The target is cytochrome B from Acinetobacter populi: MMKKAFFTGIMVFNALMISNLSMAADLGEDMSILAKNYQAFNTAATTTDALQALAQMHTASLDAKQSTPMKLMDLPEDDPQIKAYQNAMDRLTTEIDEITDLVKAGKLEDAKQQGKVIEQMKSENHKLFK

The starting binder is a 120-residue nanobody: QVQLQESGGGLVQAGGSLRLSCAASGRTFSIYFMAWFRQTPGKEREFVAAIRLNTGRTLYADSVKGRLTISRGNAKNTVSLQMNVLKPDDTAVYYCAADEDYYEDPYEYWGQGTQVTVSS

Modelled complex:
């Protein structure tokens, strides 16, 4: 059975999560989802639990790329700072992908060690939002 | 509705080489990650190597690093496992497995396996 419906359901689920809040809060919610699931990933004892947390982080990182940080809201879409933000989200998504691949390879401890890079990325990206 | 077919197994002397191949067919558009596992009698299946098809990124078990190489094959949705400097400990049934990106229950699809036997 193909999982097209599951992927589509994830995208719809995220849209429903934002429906009753102002659009200005979307990025904050994505960052909250990333933080919660990063903790769930770090404490996961099984491949299944780790993969579930990483899937939520992946979705949130893609959604965060579609948002504009408050600090950059007045800039045109092609501004280098907007591109830098989008590139930072791409790097985060790529890192989540690499960690996910390690978990699929049965390398849960290696995945958790590599996942420490996400703490550094979180700190660096926080400076961009100030 | 994804079928995986392995080929290339056989008997080889220690120090020799073999190349395994796995082709995915059917509804393959969501398959982004393919892997090789191996199993000896009485043991659990052991991860050997994997490749992310869209990027080519590879991962290896420590026990095979530097001797086995996974790569994308010549045909779409095909992967190969080049096996060099083979040891008797590499004797096993080798299975191809495939998975979808961000599917929470990994390795939904498996091949039938191909026997690799490395003689002393």
């Amino acid at each position: 059975m193909m999982k097209k419906a599951f992927f589509t359901g994830i995208m719809v689920f995220n849209a429903l999560m934002i429906s009753n809040l102002s659009m200005a809060a979307d990025l904050g919610e994505d960052m909250s989802i990333l933080a919660k699931n990063y903790q769930a990933f770090n404490t996961a004892a099984t491949t299944t639990d780790a993969l579930q947390a990483l899937a939520q982080m992946h979705t949130a990182s893609l959604d965060a790329k579609q948002s504009t940080p408050m600090k950059l809201m007045d800039l045109p879409e092609d501004d280098p700072q907007i591109k830098a933000y989008q590139n930072a989200m791409d790097r985060l998504t790529t890192e989540i992908d690499e960690i996910t691949d390690l978990v699929k390879a049965g390398k849960l401890e290696d995945a958790k060690q590599q996942g420490k890079v996400i703490e550094q990325m979180k700190s660096e990206n926080h400076k961009l939002f100030k | 509705q994804v079928q995986l077919q392995e080929s290339g197994g056989g008997l080889v002397q220690a120090g020799g080489s073999l190349r395994l191949s796995c082709a995915a067919s059917g509804r393959t558009f969501s398959i982004y990650f393919m892997a090789w596992f191996r199993q000896t009698p009485g043991k659990e299946r052991e991860f050997v190597a994997a490749i992310r098809l869209n990027t080519g990124r590879t991962l290896y078990a420590d026990s095979v690093k530097g001797r086995l190489t996974i790569s994308r094959g010549n045909a779409k949705n095909t992967v190969s496992l080049q096996m060099n400097v083979l040891k008797p400990d590499d004797t096993a049934v080798y299975y191809c497995a495939a998975d979808e990106d961000y599917y929470e229950d990994p390795y939904e699809y498996w091949g039938q396996g191909t026997q690799v036997t490395v003689s002393s």

The site is mostly helical. Target Leu51, Leu54, Ala55 and His58 lie beside an acidic stretch (target Asp97, Glu98 and Asp101), followed by target Leu102, Lys104, Ala105 and Lys107. Numbering is sequential along each chain, and residues belong to the binder unless marked as the target's. All structures and binding effects come from computation rather than experiment. Each mutant is made from and compared with the reference, the best design so far.

Arg57Phe+Tyr107Leu replaces a CDR2 arginine that hydrogen-bonds to the backbone of target Glu98 and pairs with target Asp101, and a CDR3 tyrosine that hydrogen-bonds to the backbone of target Lys104. The mutant scores about level with the start, which remains the reference. Phe57 rests against both acids, while Leu107 only grazes the lysine, suggesting that the lost polar bonds are dispensable.

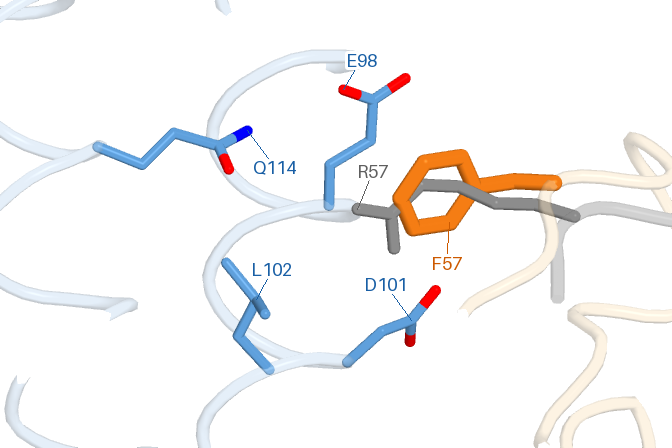
Arg57Phe near target Glu98 and Asp101, with the old side chain gray, the new one orange and target residues blue. Throughout, dashed lines are the polar contacts of just the one model drawn; some don't hold up in repeat predictions, and the text doesn't count them.

Arg57Ser+Tyr109Leu removes the same arginine and a CDR3 tyrosine with no stable target contact. It is predicted to bind far more weakly. No reliable pose emerges, so contacts cannot show which substitution is responsible.

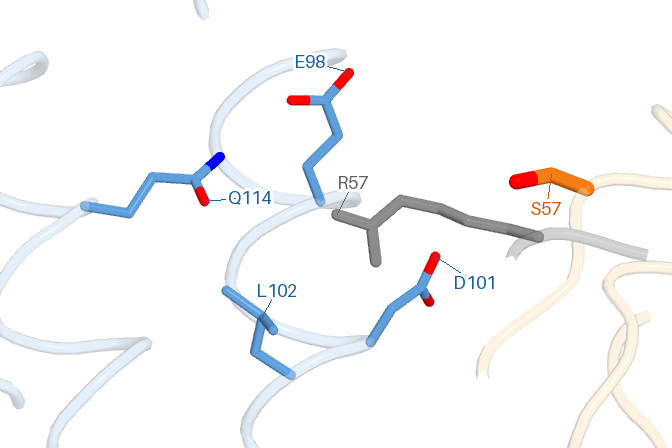
Arg57Ser beside target Glu98 and Asp101.

Phe29Met+Tyr103Trp changes a CDR1 residue without lasting contacts and a CDR3 residue that brushes target Leu51. It scores below the reference. Its placement on the target is uncertain, leaving the loss unexplained.

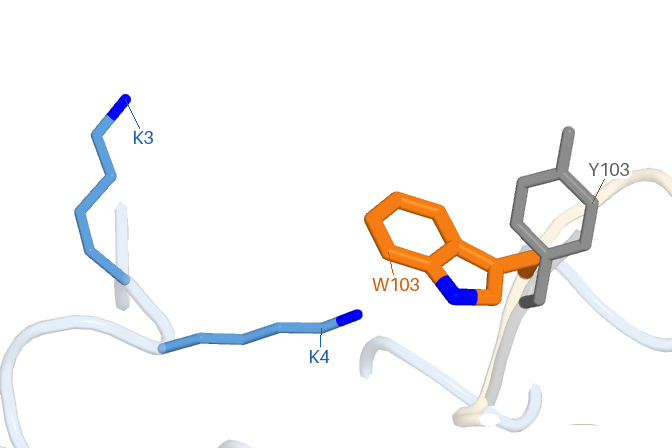
Tyr103Trp with target Lys3 and Lys4.

Tyr103Val+Asp105Pro alters that same tyrosine and a CDR3 aspartate that makes no consistent contact. Predicted binding is tighter, and the mutant becomes the reference. Neither new residue engages the target, but binder Asp99 now packs against target Lys104 and binder Asp101 forms a salt bridge with it. Binder Asp101 also approaches the like-charged target Asp101, which loses its bridge to Arg57. The pair may act by reshaping or stiffening CDR3.

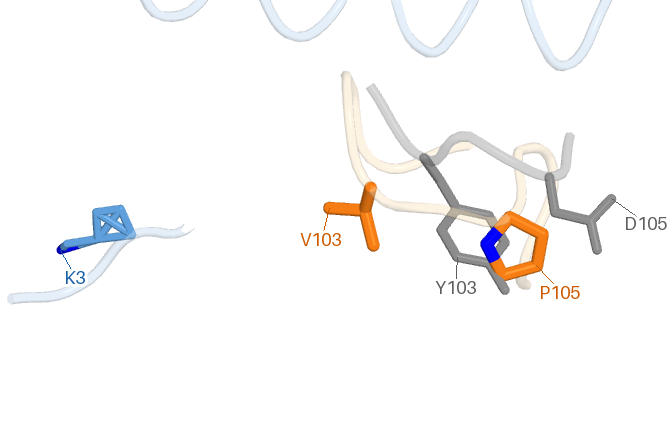
Tyr103Val+Asp105Pro with target Lys3.

Phe33Tyr+Leu59Trp enlarges CDR1 Phe33, which lies against target Asp101 and Lys104, and CDR2 Leu59, which meets target Asp101, Leu102 and Ala105. The mutant scores far below the reference and has no dependable pose. This part of the interface may lack room for the added bulk.

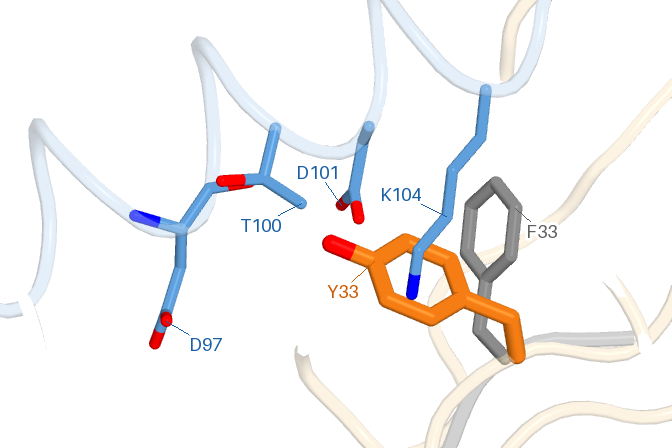
Phe33Tyr, overlaid on the earlier pose, near target Asp101 and Lys104.

Phe33Leu+Leu59Val shrinks the same two packing residues. It is predicted to bind more tightly, and both substitutions are carried forward. Leu33 stays on target Asp101, Val59 meets target Leu102 and Lys107, and Arg57 gains a salt bridge to target Glu98. Target Lys104 loses its hydrogen bond with Tyr107 but is no longer close to the positive Arg52. Smaller hydrophobic side chains probably let the surfaces settle together, though neither substitution can be credited alone.

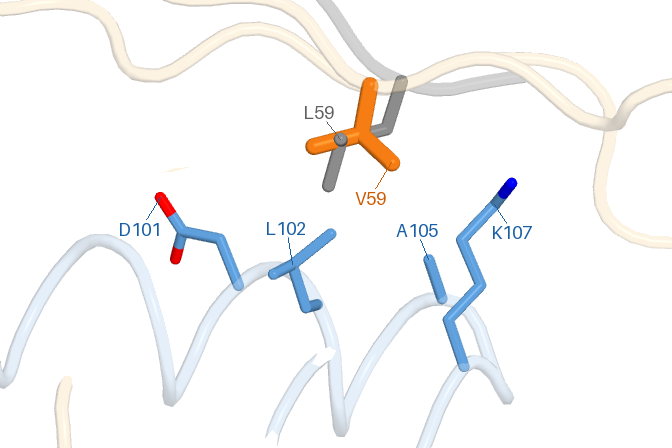
Leu59Val among target Leu102, Ala105 and Lys107.

Arg57Ser alone removes the side chain now paired with target Glu98. Predicted binding is essentially unchanged, and the reference keeps arginine. Ser57 hardly reaches the glutamate, but Arg52 pairs with target Asp97 and Val59 contacts target Asp101, perhaps compensating. This points to Tyr109Leu in the earlier large loss, although the background differs.

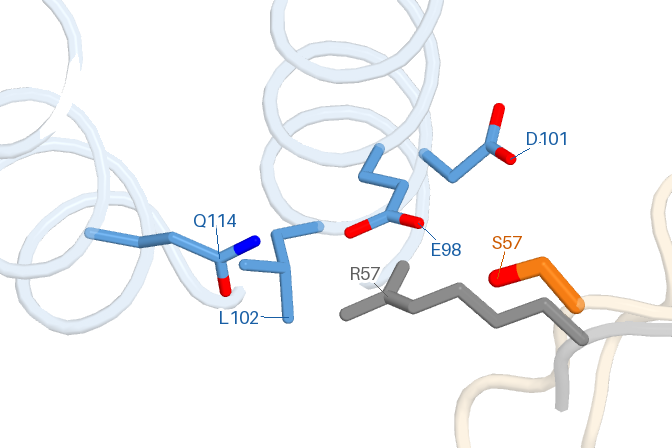
Arg57Ser near target Glu98, Asp101 and Leu102.

Glu108Gln neutralizes a CDR3 residue with no persistent target contact. The mutant scores above the reference and replaces it. Gln108 gains no contact, so the interface offers no direct explanation; less negative charge near a partly acidic site is one possibility.

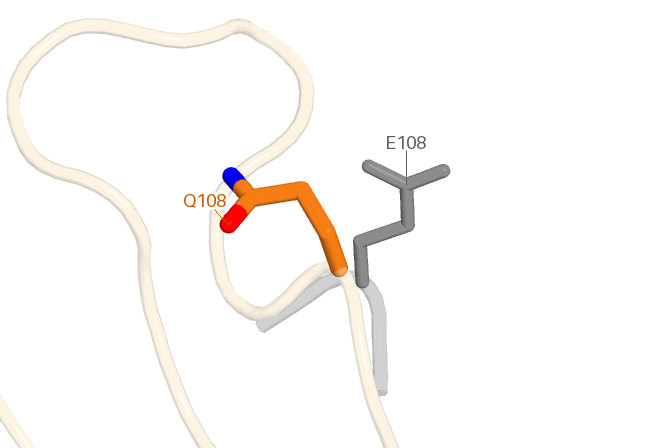
Glu108Gln, with no target residue near enough to draw.

Arg57Ser+Pro106Phe again takes the arginine from target Glu98 and replaces a CDR3 proline lying against target Leu51 and Lys104. It is predicted to bind more weakly. Ser57 makes only faint contact, while Phe106 keeps the proline's partners. Since serine was tolerated before, the likelier cost is losing the proline's compact shape or backbone constraint.

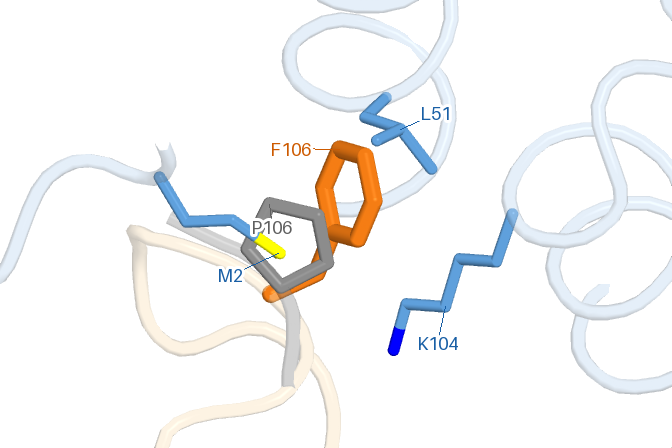
Pro106Phe near target Leu51 and Lys104, with the old binder overlaid on the new pose.

Tyr102Thr+Pro106Asp changes that proline and a CDR3 tyrosine that packs against target Leu54, Ala55, His58 and Thr100 and hydrogen-bonds to target Asp97 and Thr100. The result scores below the reference. Both new residues merely skim the target, and Leu33 shifts from target Asp101 to target Lys104. Lost packing at both substituted positions plausibly contributes.

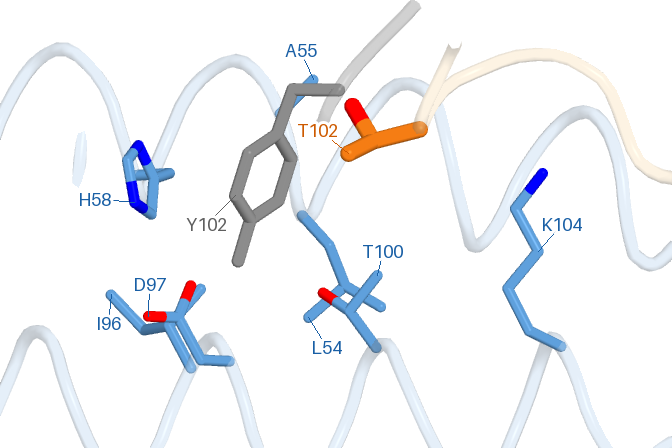
Tyr102Thr among target Leu54, Ala55, His58, Asp97 and Thr100.

Glu104Asn shortens a CDR3 residue that leans on and hydrogen-bonds to target Gln52. It scores about the same and is not adopted. Asn104 touches target Leu51 and Gln52 only lightly, so the hydrogen bond appears to add little.

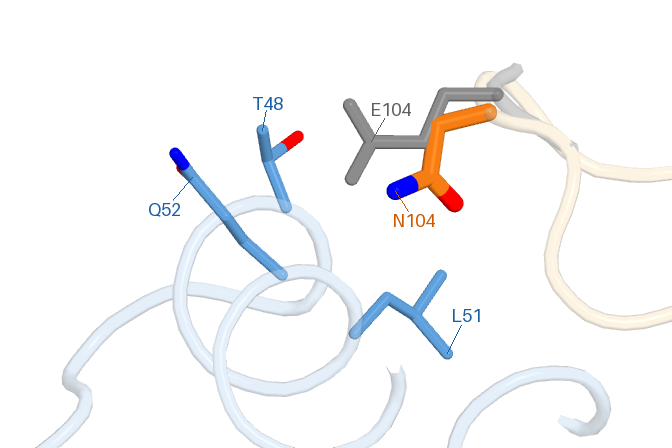
Glu104Asn beside target Thr48, Leu51 and Gln52.

Arg57Ser, now alone in the Gln108 background, again removes the salt bridge to target Glu98. Predicted binding holds steady, and the reference stands. Ser57 scarcely meets the glutamate and Val59 picks up target Asp101, consistent with a tolerant position 57.

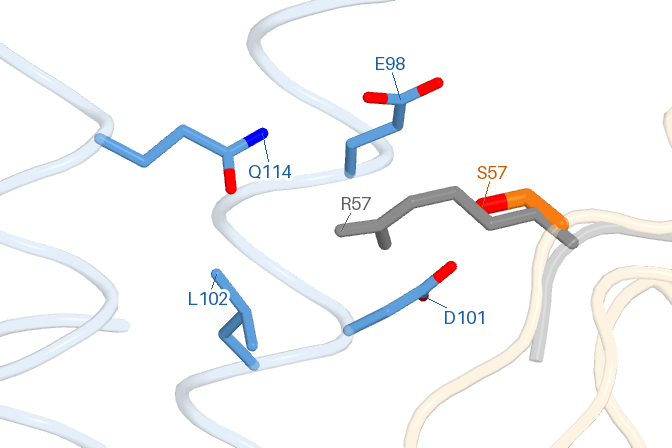
Arg57Ser with target Glu98, Asp101 and Gln114.

Glu104Arg+Pro106Asp reverses the charge facing target Gln52 and replaces the proline on target Leu51 and Lys104. Weaker binding is predicted. Arg104 trades its old partner for a backbone hydrogen bond to target Lys104, while Asp106 loses the leucine and only grazes the lysine. The missing proline is again a likely cause.

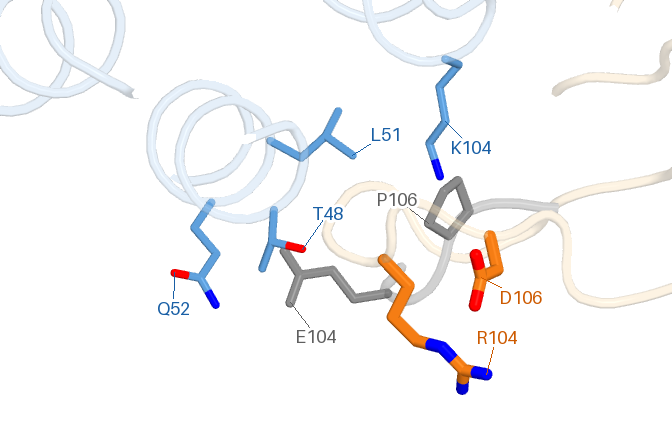
Glu104Arg+Pro106Asp near target Leu51, Gln52 and Lys104.

Pro106Asp changes only the proline on target Leu51 and Lys104. This mutant scores below the reference, so the substitution suffices for a loss. Asp106 gives up the proline's packing, and Asp99 no longer packs against target Lys104. A carboxylate probably suits the neighboring target leucine poorly, even with a lysine nearby.

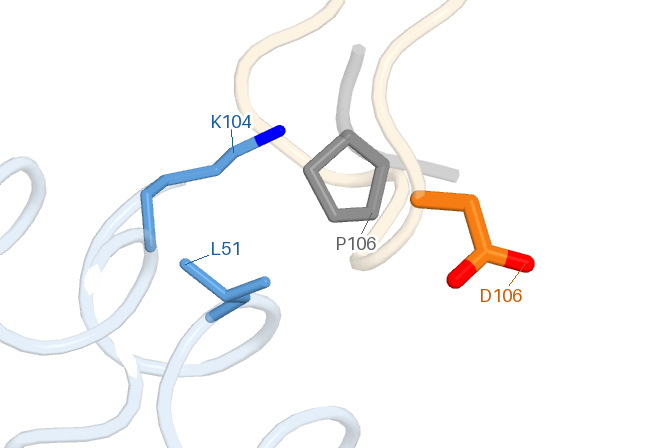
Pro106Asp beside target Leu51 and Lys104.

Arg57Ala+Tyr107Lys replaces the arginine on target Glu98 and the tyrosine resting on target Lys104. Predicted binding is far weaker, and the model finds no trustworthy pose. Because position 57 accepts other residues, repulsion between binder Lys107 and target Lys104 is a reasonable suspect, although neither substitution is isolated.

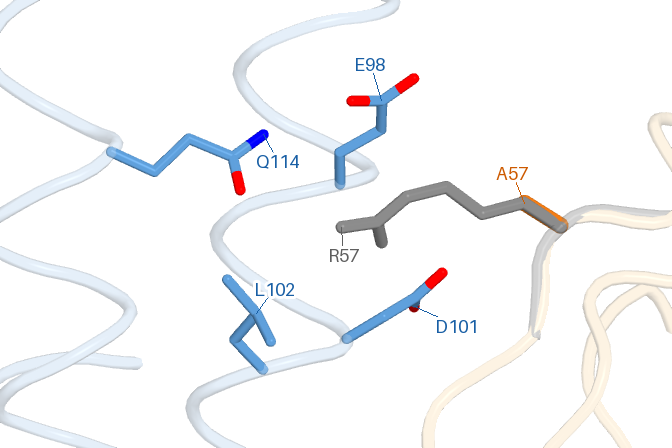
Arg57Ala, overlaid on the earlier pose, near target Glu98 and Asp101.

Asp101Glu+Tyr102Gln lengthens the binder acid that pairs with target Lys104 and replaces the tyrosine spanning target His58 and Asp97. It scores far below the reference. Glu101 hydrogen-bonds to target His58 but loses the salt bridge and stays near target Asp97, while Gln102 retains only target Ala55. Losing the ring and the charge pair together may explain the size of the drop.

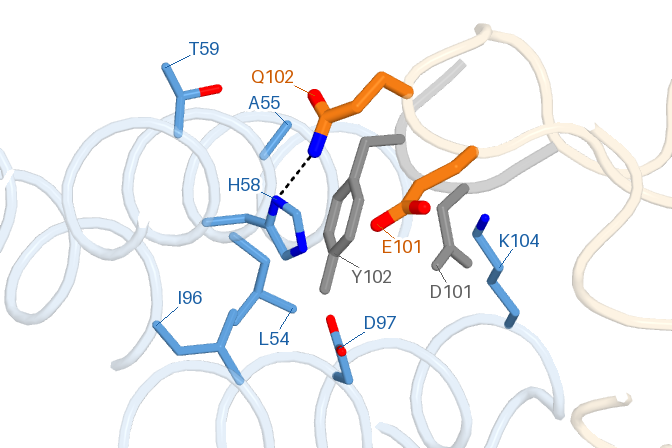
Asp101Glu+Tyr102Gln near target Ala55, His58, Asp97 and Lys104.

Tyr102Thr by itself removes the ring and its hydrogen bonds to target Asp97 and Thr100. The mutant is predicted to bind more weakly. Thr102 holds no stable contact, probably because it is too short to reach the surface that tyrosine covers.

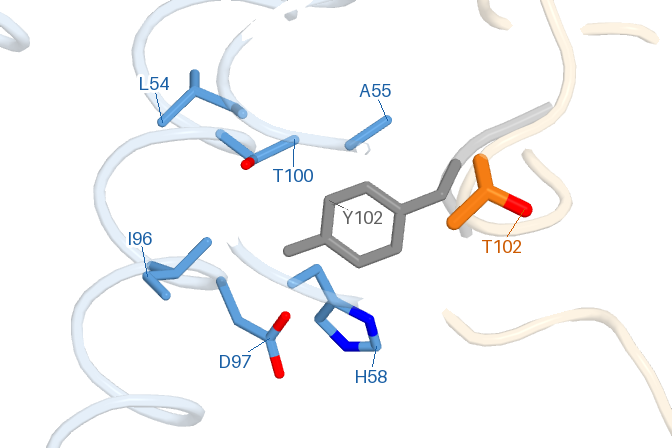
Tyr102Thr with target Ala55, His58, Asp97 and Thr100.

Val59Leu+Pro106Phe enlarges the valine on target Leu102, Ala105 and Lys107 and the proline on target Leu51 and Lys104. It scores far below the reference. Leu59 contacts target Asp101 and Leu102, Phe106 adds target Thr47, and Tyr102 loses target Leu54. The loss exceeds that of the other Phe106 mutant, suggesting that extra bulk at position 59 further disturbs the fit.

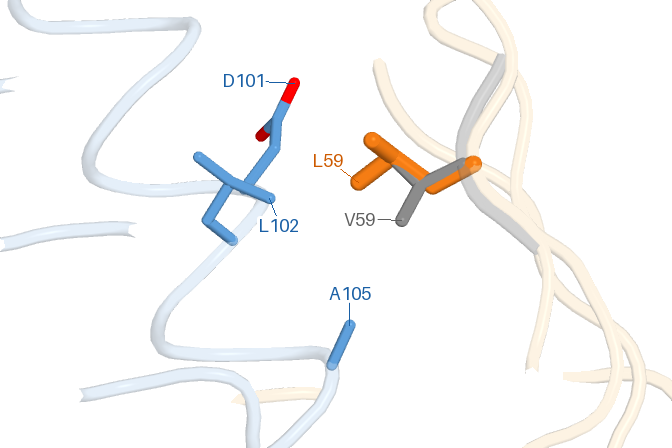
Val59Leu near target Asp101, Leu102 and Ala105, with the old binder overlaid on the new pose.

The best design is Phe33Leu+Leu59Val+Tyr103Val+Asp105Pro+Glu108Gln, which has a confidently modelled interface and is predicted to bind far more tightly than the start.

Its sequence is: QVQLQESGGGLVQAGGSLRLSCAASGRTFSIYLMAWFRQTPGKEREFVAAIRLNTGRTVYADSVKGRLTISRGNAKNTVSLQMNVLKPDDTAVYYCAADEDYVEPPYQYWGQGTQVTVSS

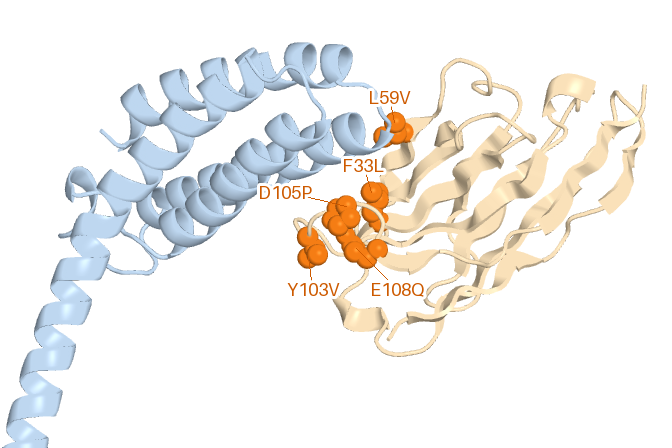
The final complex, with the target pale blue, the binder pale orange and the substituted side chains as orange spheres.

For this target, the predictions favor an interface carried largely by CDR3. Position 102 prefers tyrosine, which combines aromatic packing around target Ala55 and His58 with hydrogen bonds to target Asp97 and Thr100, and position 106 prefers proline against target Leu51. Target Lys104 is met by binder Asp99 and Asp101 and by an uncharged residue at 107, while Arg52 pairs with target Asp101. Framework Phe47 covers target Ala105, and Tyr60 and Asp62 engage target Lys107.

The predictions also favor modest aliphatic side chains at 33 and 59 together, the Val103 and Pro105 pair, and neutral Gln108, the last three without steady target contact. Position 57 tolerates serine, and position 104 asparagine. They disfavor enlarging 33 and 59 together, shortening 102 and replacing Pro106 with aspartate or phenylalanine, and, less certainly, placing a positive charge at 107 or leucine at 109.